An arginine on a loop of the PrcB C-terminal domain-containing protein from Micromonospora stood out in the binding site, lying against a tryptophan of the starting nanobody and pairing with one of its glutamates. Nearby, the nanobody's CDR3 hydrogen-bonded along the target's strands, while CDR1 met an acidic patch.

Target sequence: MPFRTLLHTTRYAGRRRPRPVGLFSVDSREEWAAEWDQPARRTEGEVRWGQELVLFVALGARPSSGFEVTIDQVDLCDMELRVHARESQPSGAVLDILTRPVHAVVIPHLRGVESITLIQRVVTSRD

Starting nanobody: EVQLVESGGGLVQPGGSLRLSCAASGFTIGYYPMYWVRQAPGKGLEWVSEIQPESDETKYPQSVRGRFTISRDNAKNTLYLQMNSLRPEDTAVYYCAKIAGVFVEPNGKAPFRVRGQGTLVTVSS

The two are predicted to dock like this:
Amino acid sequence: MPFRTLLHTTRYAGRRRPRPVGLFSVDSREEWAAEWDQPARRTEGEVRWGQELVLFVALGARPSSGFEVTIDQVDLCDMELRVHARESQPSGAVLDILTRPVHAVVIPHLRGVESITLIQRVVTSRD
Amino acid sequence: EVQLVESGGGLVQPGGSLRLSCAASGFTIGYYPMYWVRQAPGKGLEWVSEIQPESDETKYPQSVRGRFTISRDNAKNTLYLQMNSLRPEDTAVYYCAKIAGVFVEPNGKAPFRVRGQGTLVTVSS
């Protein structure tokens, strides 16, 4: 199904503690605003709340630059929403800084969904 | 804790009316899309109404359009379904529902919806 990127960053700026690892769904403006700090919060106006919802995947802490998470497929099959995310790992020179990769996307609001599944895999970039 | 409690079901004759209520706690219903769904005996879940946050725009499938009306009272944190011109095929357990802000562990699966225990509506002569 179609989706669009809302934010794609290596610096989780959310307020939730402990910091999330995995997939979250957010279906209200108020919940989105309560979760995120100012830069990400500006994106709340880019979502047609009620008609759309946000999915985001957070990897948690990574030891360097060069890590990234990407939601690359979202499927609805037999009332199951399947979210595919890949982690890209660095293969070259990196900065030794703590990162927390996140990808948030917007999808249409779905009426017939009973369950949601995160399918997460790791890939290695080549130099 | 998010909770939804449906009430107002019962036995009614064809052509009759019922009003269902859904008391919500742990969240503010005016901020979320809210739904009524139903499950007839031996059948899967069927969506029967939706109300949008903020705009209060409503949507219905053809099977109930013109007969059912979803509404909410934000001051009471309560969702309603007014059902008119009831038919035997409307016999079902009715649930109100919210799509949860669900946390799913890596390579995990979770329920996507929160709903109450349901209230039974029986339409028969």

All structures and binding effects described here were computed and would need confirming by experiment. Each step was compared with the incumbent, the best design up to that point. Numbering is sequential along each chain and follows no antibody scheme.

## Step 1: Positions 31, 101 and 103

With Y31H in CDR1 and G101R and F103H in CDR3, predicted affinity increased greatly, and this design became the incumbent. His31 lay against target Glu30, as the tyrosine had. His103 stayed on target Phe24 but exchanged packing on Val21 and Gly22 for a hydrogen bond to the Val21 backbone. Arg101 came near target Arg16, a like charge, where glycine had made little contact. The new hydrogen bond may have helped, but no replacement was tested alone.

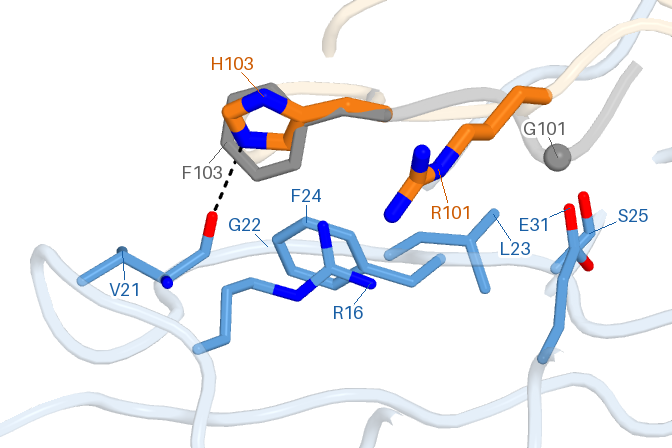
F103H and G101R near target Arg16, Val21, Phe24 and Glu31, with old side chains gray, new ones orange and target residues blue. The close-ups each come from a single predicted structure, whose polar contacts are dashed; the text counts only contacts that most of the models share.

## Step 2: Two methionines

The CDR3 replacements H103M and V104M were expected to hurt and were dropped. Met103 still touched target Phe24 but lacked histidine's hydrogen bond to Val21. Met104 kept valine's contacts with target Leu23 and Leu118 and also reached Ile116 and Thr117. The extra packing may not have repaid the lost polar bond.

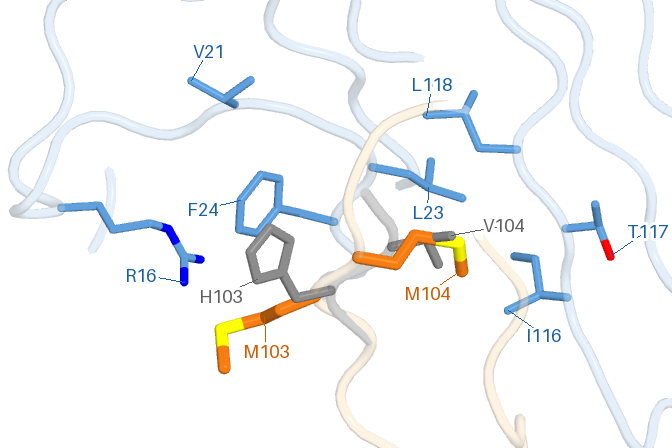
V104M and H103M beside target Val21, Leu23, Phe24 and Ile116.

## Step 3: Two glycines

The modelled interface improved with D56G in CDR2 and N107G in CDR3, and both were kept. Position 56 had no lasting target contact before or after. Gly107 preserved the main-chain bond to target Leu118 but lost asparagine's bond to the Gln120 backbone, while binder Pro106 left target Val21 and met Leu118. These contacts did not clearly explain the gain, though glycine may have eased the loop's turn.

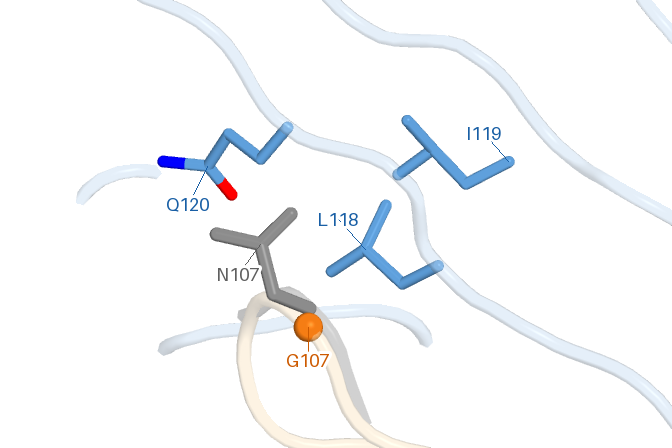
N107G beside target Leu118, Ile119 and Gln120.

## Step 4: Positions 32 and 55

Y32H in CDR1 and S55T in CDR2 were expected to enhance affinity substantially and joined the incumbent. Tyrosine had rested on target Asp27, Ser28 and Glu31, hydrogen-bonding to Glu31. His32 did the same and added a bond to Asp27. Its binder neighbours also gained: His31 made a backbone hydrogen bond with target Ser28, and Pro33 touched target Asp27. Position 55 made no persistent contact either way, so histidine, with two ring nitrogens available to the acidic patch, seemed the likelier contributor.

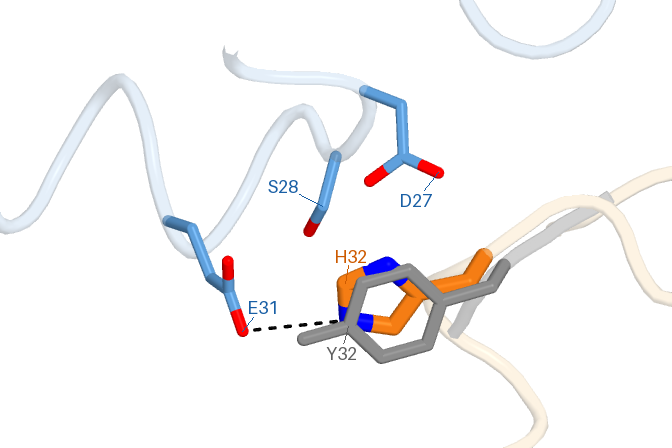
Y32H among target Asp27, Ser28 and Glu31.

## Step 5: Positions 105 and 113

Predicted affinity decreased with E105D and R113Y in CDR3, so the incumbent stood. Arg113 had formed a salt bridge with target Glu114 and a hydrogen bond to the Arg111 backbone, whereas the uncharged tyrosine only grazed that loop. Either acid at 105 was peripheral. New salt bridges from binder Lys98 to target Asp27 and Glu31 apparently did not compensate.

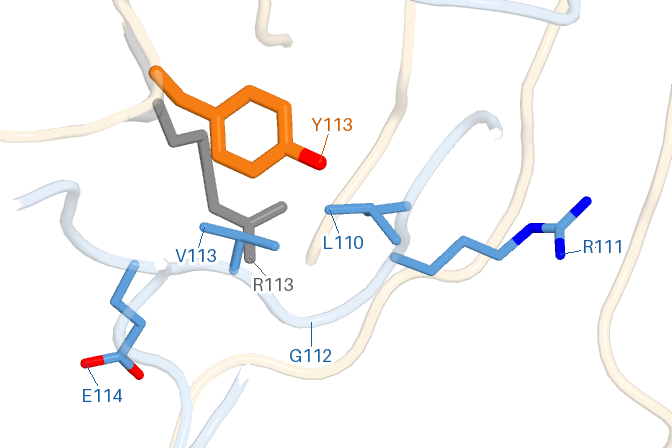
R113Y near target Arg111, Val113 and Glu114.

## Step 6: Positions 103, 110 and 112

Under H103I, A110F and F112S, all in CDR3, the modelled interface deteriorated sharply, and none was kept. Ile103 lost the bond to target Val21, as methionine had. Phe110 added nothing to alanine's main-chain bond with target Ile116. Ser112 gained hydrogen bonds to the target backbone, but these were perhaps a poor substitute for a large nonpolar ring over target Val113 and Ile116.

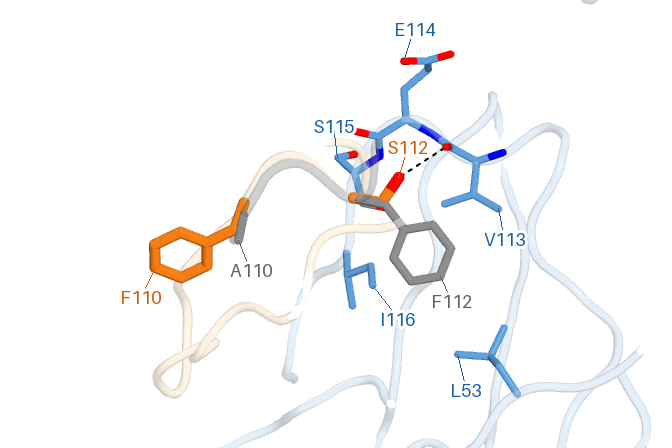
F112S and A110F along target Val113 to Ile116.

## Step 7: Positions 109 and 112

K109T and F112Y in CDR3 left predicted affinity about level, and the incumbent remained. Thr109 traded lysine's contact with target Ser115 for a hydrogen bond to Thr117. Tyr112 retained phenylalanine's contacts and also leaned on target Glu114, suggesting that either aromatic ring could serve.

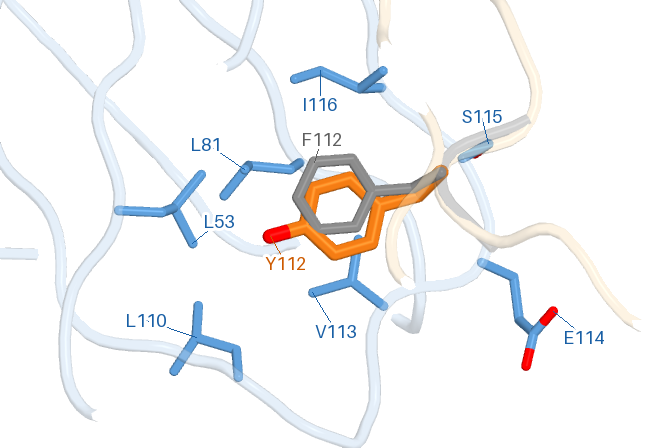
F112Y near target Leu81, Val113, Glu114 and Ile116.

## Step 8: Positions 53, 105 and 109

P53L in CDR2, with E105I and K109H in CDR3, was expected to reduce affinity greatly, and the set was discarded. Proline had sat on target Gly50. Leucine met Ser28 and Trp49 instead, and binder His32 lost contacts with target Asp27, Ser28 and Glu31. Ile105 stayed marginal, and His109 gained hydrogen bonds to target Glu80 and Thr117. The bulkier leucine may have displaced CDR1.

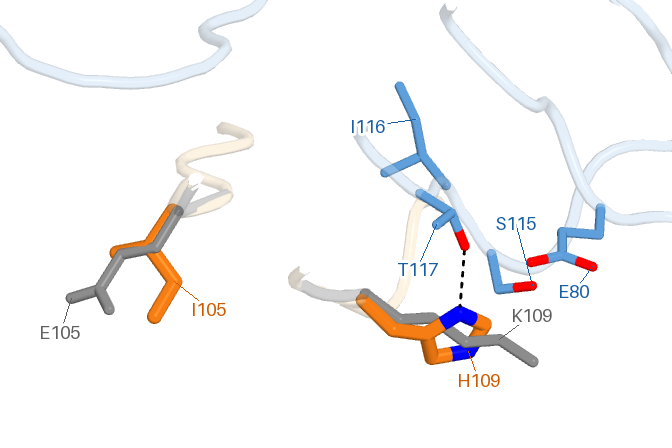
K109H and E105I with target Glu80, Ser115 and Thr117.

## Step 9: Positions 53, 100 and 110

A large decrease in predicted affinity ruled out the combination of P53H in CDR2 with A100Q and A110L in CDR3. His53 left target Gly50 for Trp49, and binder His32 again lost packing on target Asp27 and Ser28. Gln100 and Leu110 merely kept the alanines' backbone bonds to target Ser25 and Ile116. The recurring pattern suggested that compact Pro53 helped seat the neighbouring loop.

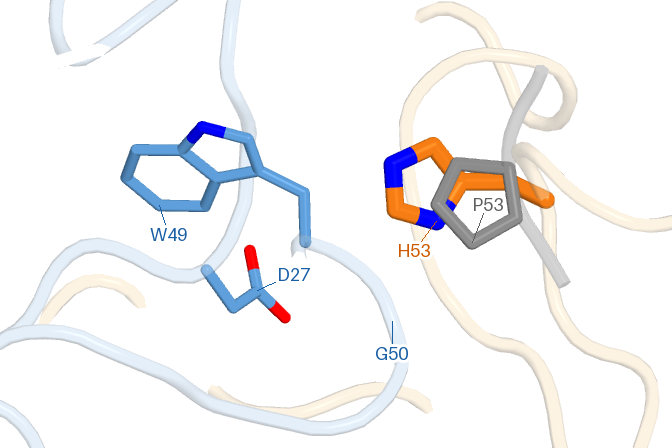
P53H beside target Asp27, Trp49 and Gly50.

## Step 10: Positions 99 and 100

The CDR3 pair I99N and A100H was expected to hurt badly and was set aside. Isoleucine had rested against target His109, whereas polar Asn99 only brushed the target. His100 kept the backbone bond to target Ser25 and added nothing. Binder Arg101, which in this incumbent paired with target Glu31, lost that salt bridge and approached target Arg16. Either loss could have mattered.

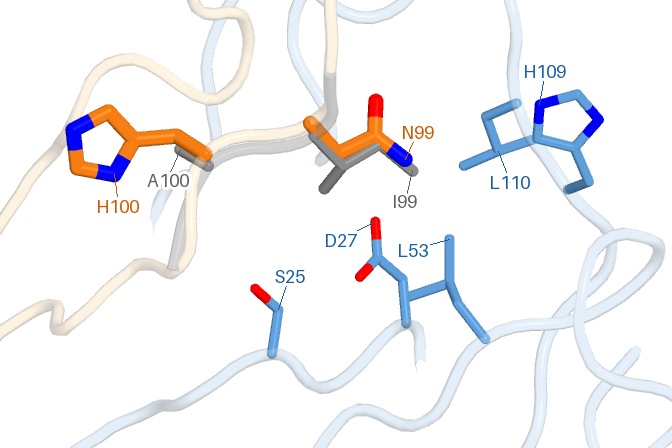
I99N and A100H near target Ser25, Asp27 and His109.

## Step 11: Two tyrosines

With E50Y in CDR2 and R101Y in CDR3, the modelled interface deteriorated markedly, leaving the incumbent in place. Tyr50 lay against target His109 and Arg111 and bonded to the Gly50 backbone. Tyr101 found several target partners, including hydrogen bonds to Arg16 and Glu35. Yet the salt bridges to target Arg111 and Glu31 were gone, suggesting that complementary charge counted for more than added contact.

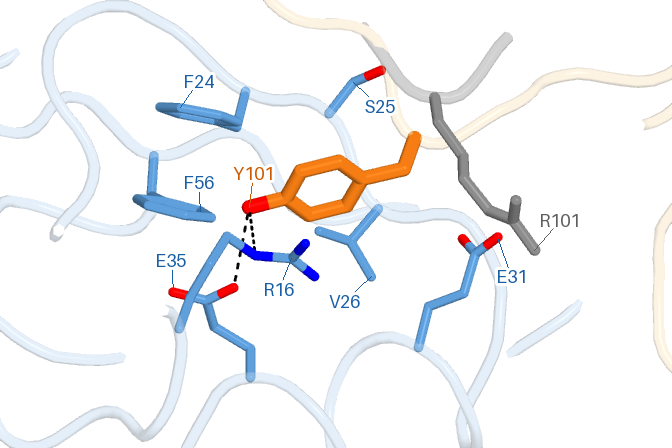
R101Y among target Arg16, Phe24, Glu31 and Glu35.

## Step 12: Positions 101 and 112

R101F and F112S in CDR3 decreased predicted affinity steeply and were not retained. Phe101 scarcely reached the target and could not pair with its Glu31. Ser112 again bonded to the target backbone, this time losing the packing on Val113 and Ile116. Both the charge pair and the nonpolar cover were probably missed.

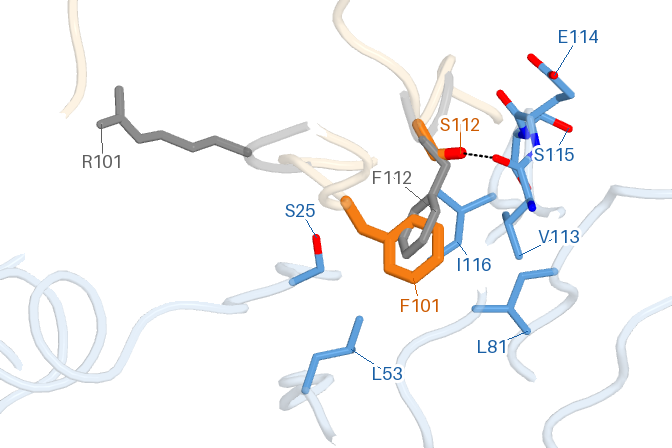
F112S and R101F with target Ser25, Val113 and Ile116.

## Step 13: Positions 50 and 112

Together, E50H in CDR2 and F112Q in CDR3 were expected to reduce affinity severely, and the incumbent held. His50 offered target Arg111 a hydrogen bond in place of a salt bridge. Gln112 kept the main-chain bond to target Glu114 but lost Ile116. Weaker charge attraction and less nonpolar packing were plausible causes, alongside lost CDR1 contacts.

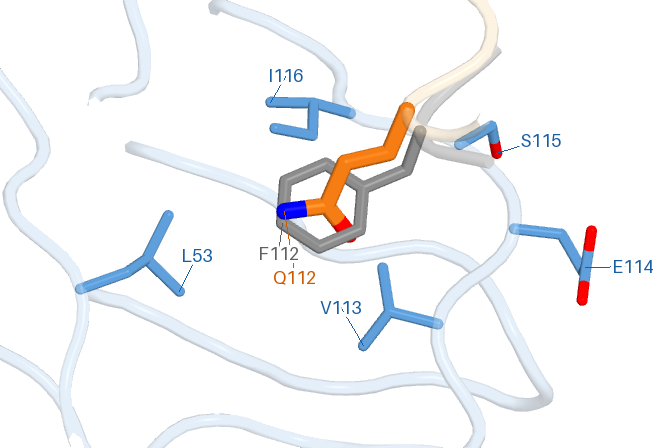
F112Q beside target Val113, Ser115 and Ile116.

## Step 14: Positions 52 and 101

The modelled interface deteriorated with Q52E in CDR2 and the CDR3 reversion R101G, so neither was adopted. Gln52 had hydrogen-bonded to the backbone of target Gly50, while glutamate, lacking the amide donor, hardly touched it. Gly101 gave up the salt bridge to target Glu31. This milder decline hinted that losing Arg101 was not the whole explanation in steps 11 and 12.

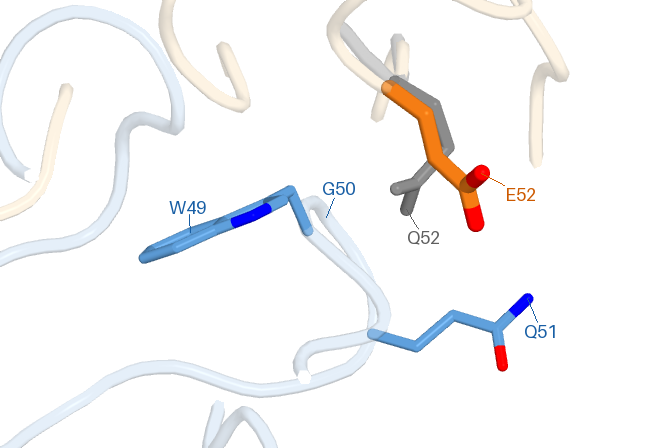
Q52E near target Trp49, Gly50 and Gln51.

## Step 15: Threonine and methionine

R101T and F112M in CDR3 were expected to hurt greatly and were rejected. Thr101 reduced the salt bridge with target Glu31 to a hydrogen bond. Met112 kept phenylalanine's contacts and even reached target Leu81, so contacts alone did not explain the size of the decline. A flexible chain may have filled the site less well than a rigid ring.

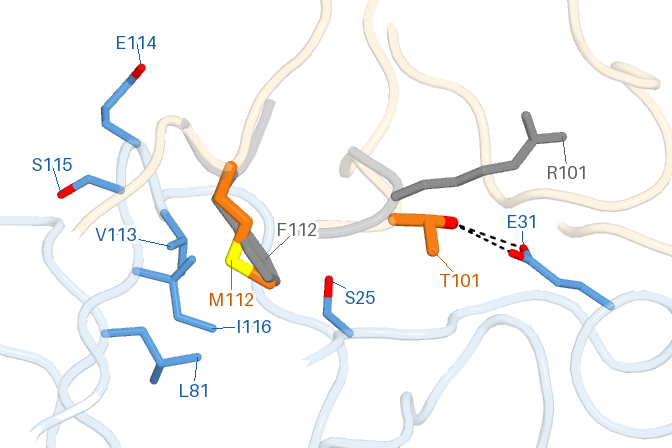
F112M and R101T with target Glu31, Leu81, Val113 and Ile116.

## What the predictions favored

The best design came from step 4 and carried Y31H, Y32H, S55T, D56G, G101R, F103H and N107G. Its interface was modelled with confidence, and its predicted affinity far exceeded that of the start.

Final nanobody: EVQLVESGGGLVQPGGSLRLSCAASGFTIGHHPMYWVRQAPGKGLEWVSEIQPETGETKYPQSVRGRFTISRDNAKNTLYLQMNSLRPEDTAVYYCAKIARVHVEPGGKAPFRVRGQGTLVTVSS

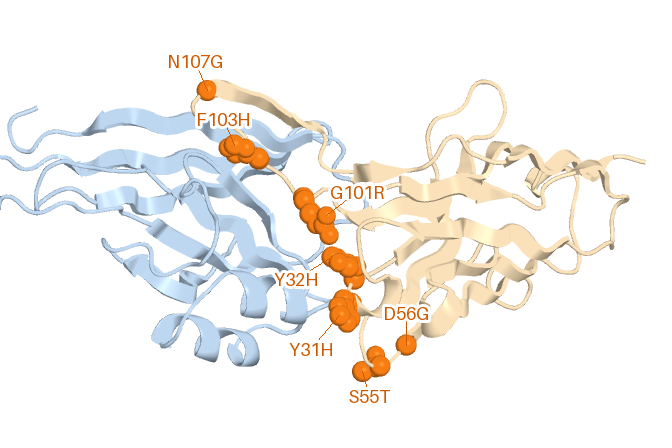
The whole final complex, with the target pale blue, the binder pale orange and side chains that differ from the start as orange spheres.

The predictions favored a CDR3 held by backbone hydrogen bonds to target Leu23, Ser25, Glu114, Ile116 and Leu118, with an aromatic ring at binder 112 covering target Val113 and Ile116. They also favored matched charges: binder Glu50, Arg101 and Arg113 opposite target Arg111, Glu31 and Glu114, respectively. Histidine combined packing with hydrogen bonding at binder 32, by target Asp27 and Glu31, and at binder 103, by target Val21 and Phe24. The binder's amide Gln52 and compact Pro53 suited target Gly50, and its nonpolar Ile99 suited target His109.

Because replacements came in groups, these preferences remained inferences. The models argued against bulk at binder 53 or 100, nonaromatic residues at 112, purely nonpolar side chains at 103, and trading the established salt bridges for more extensive contact.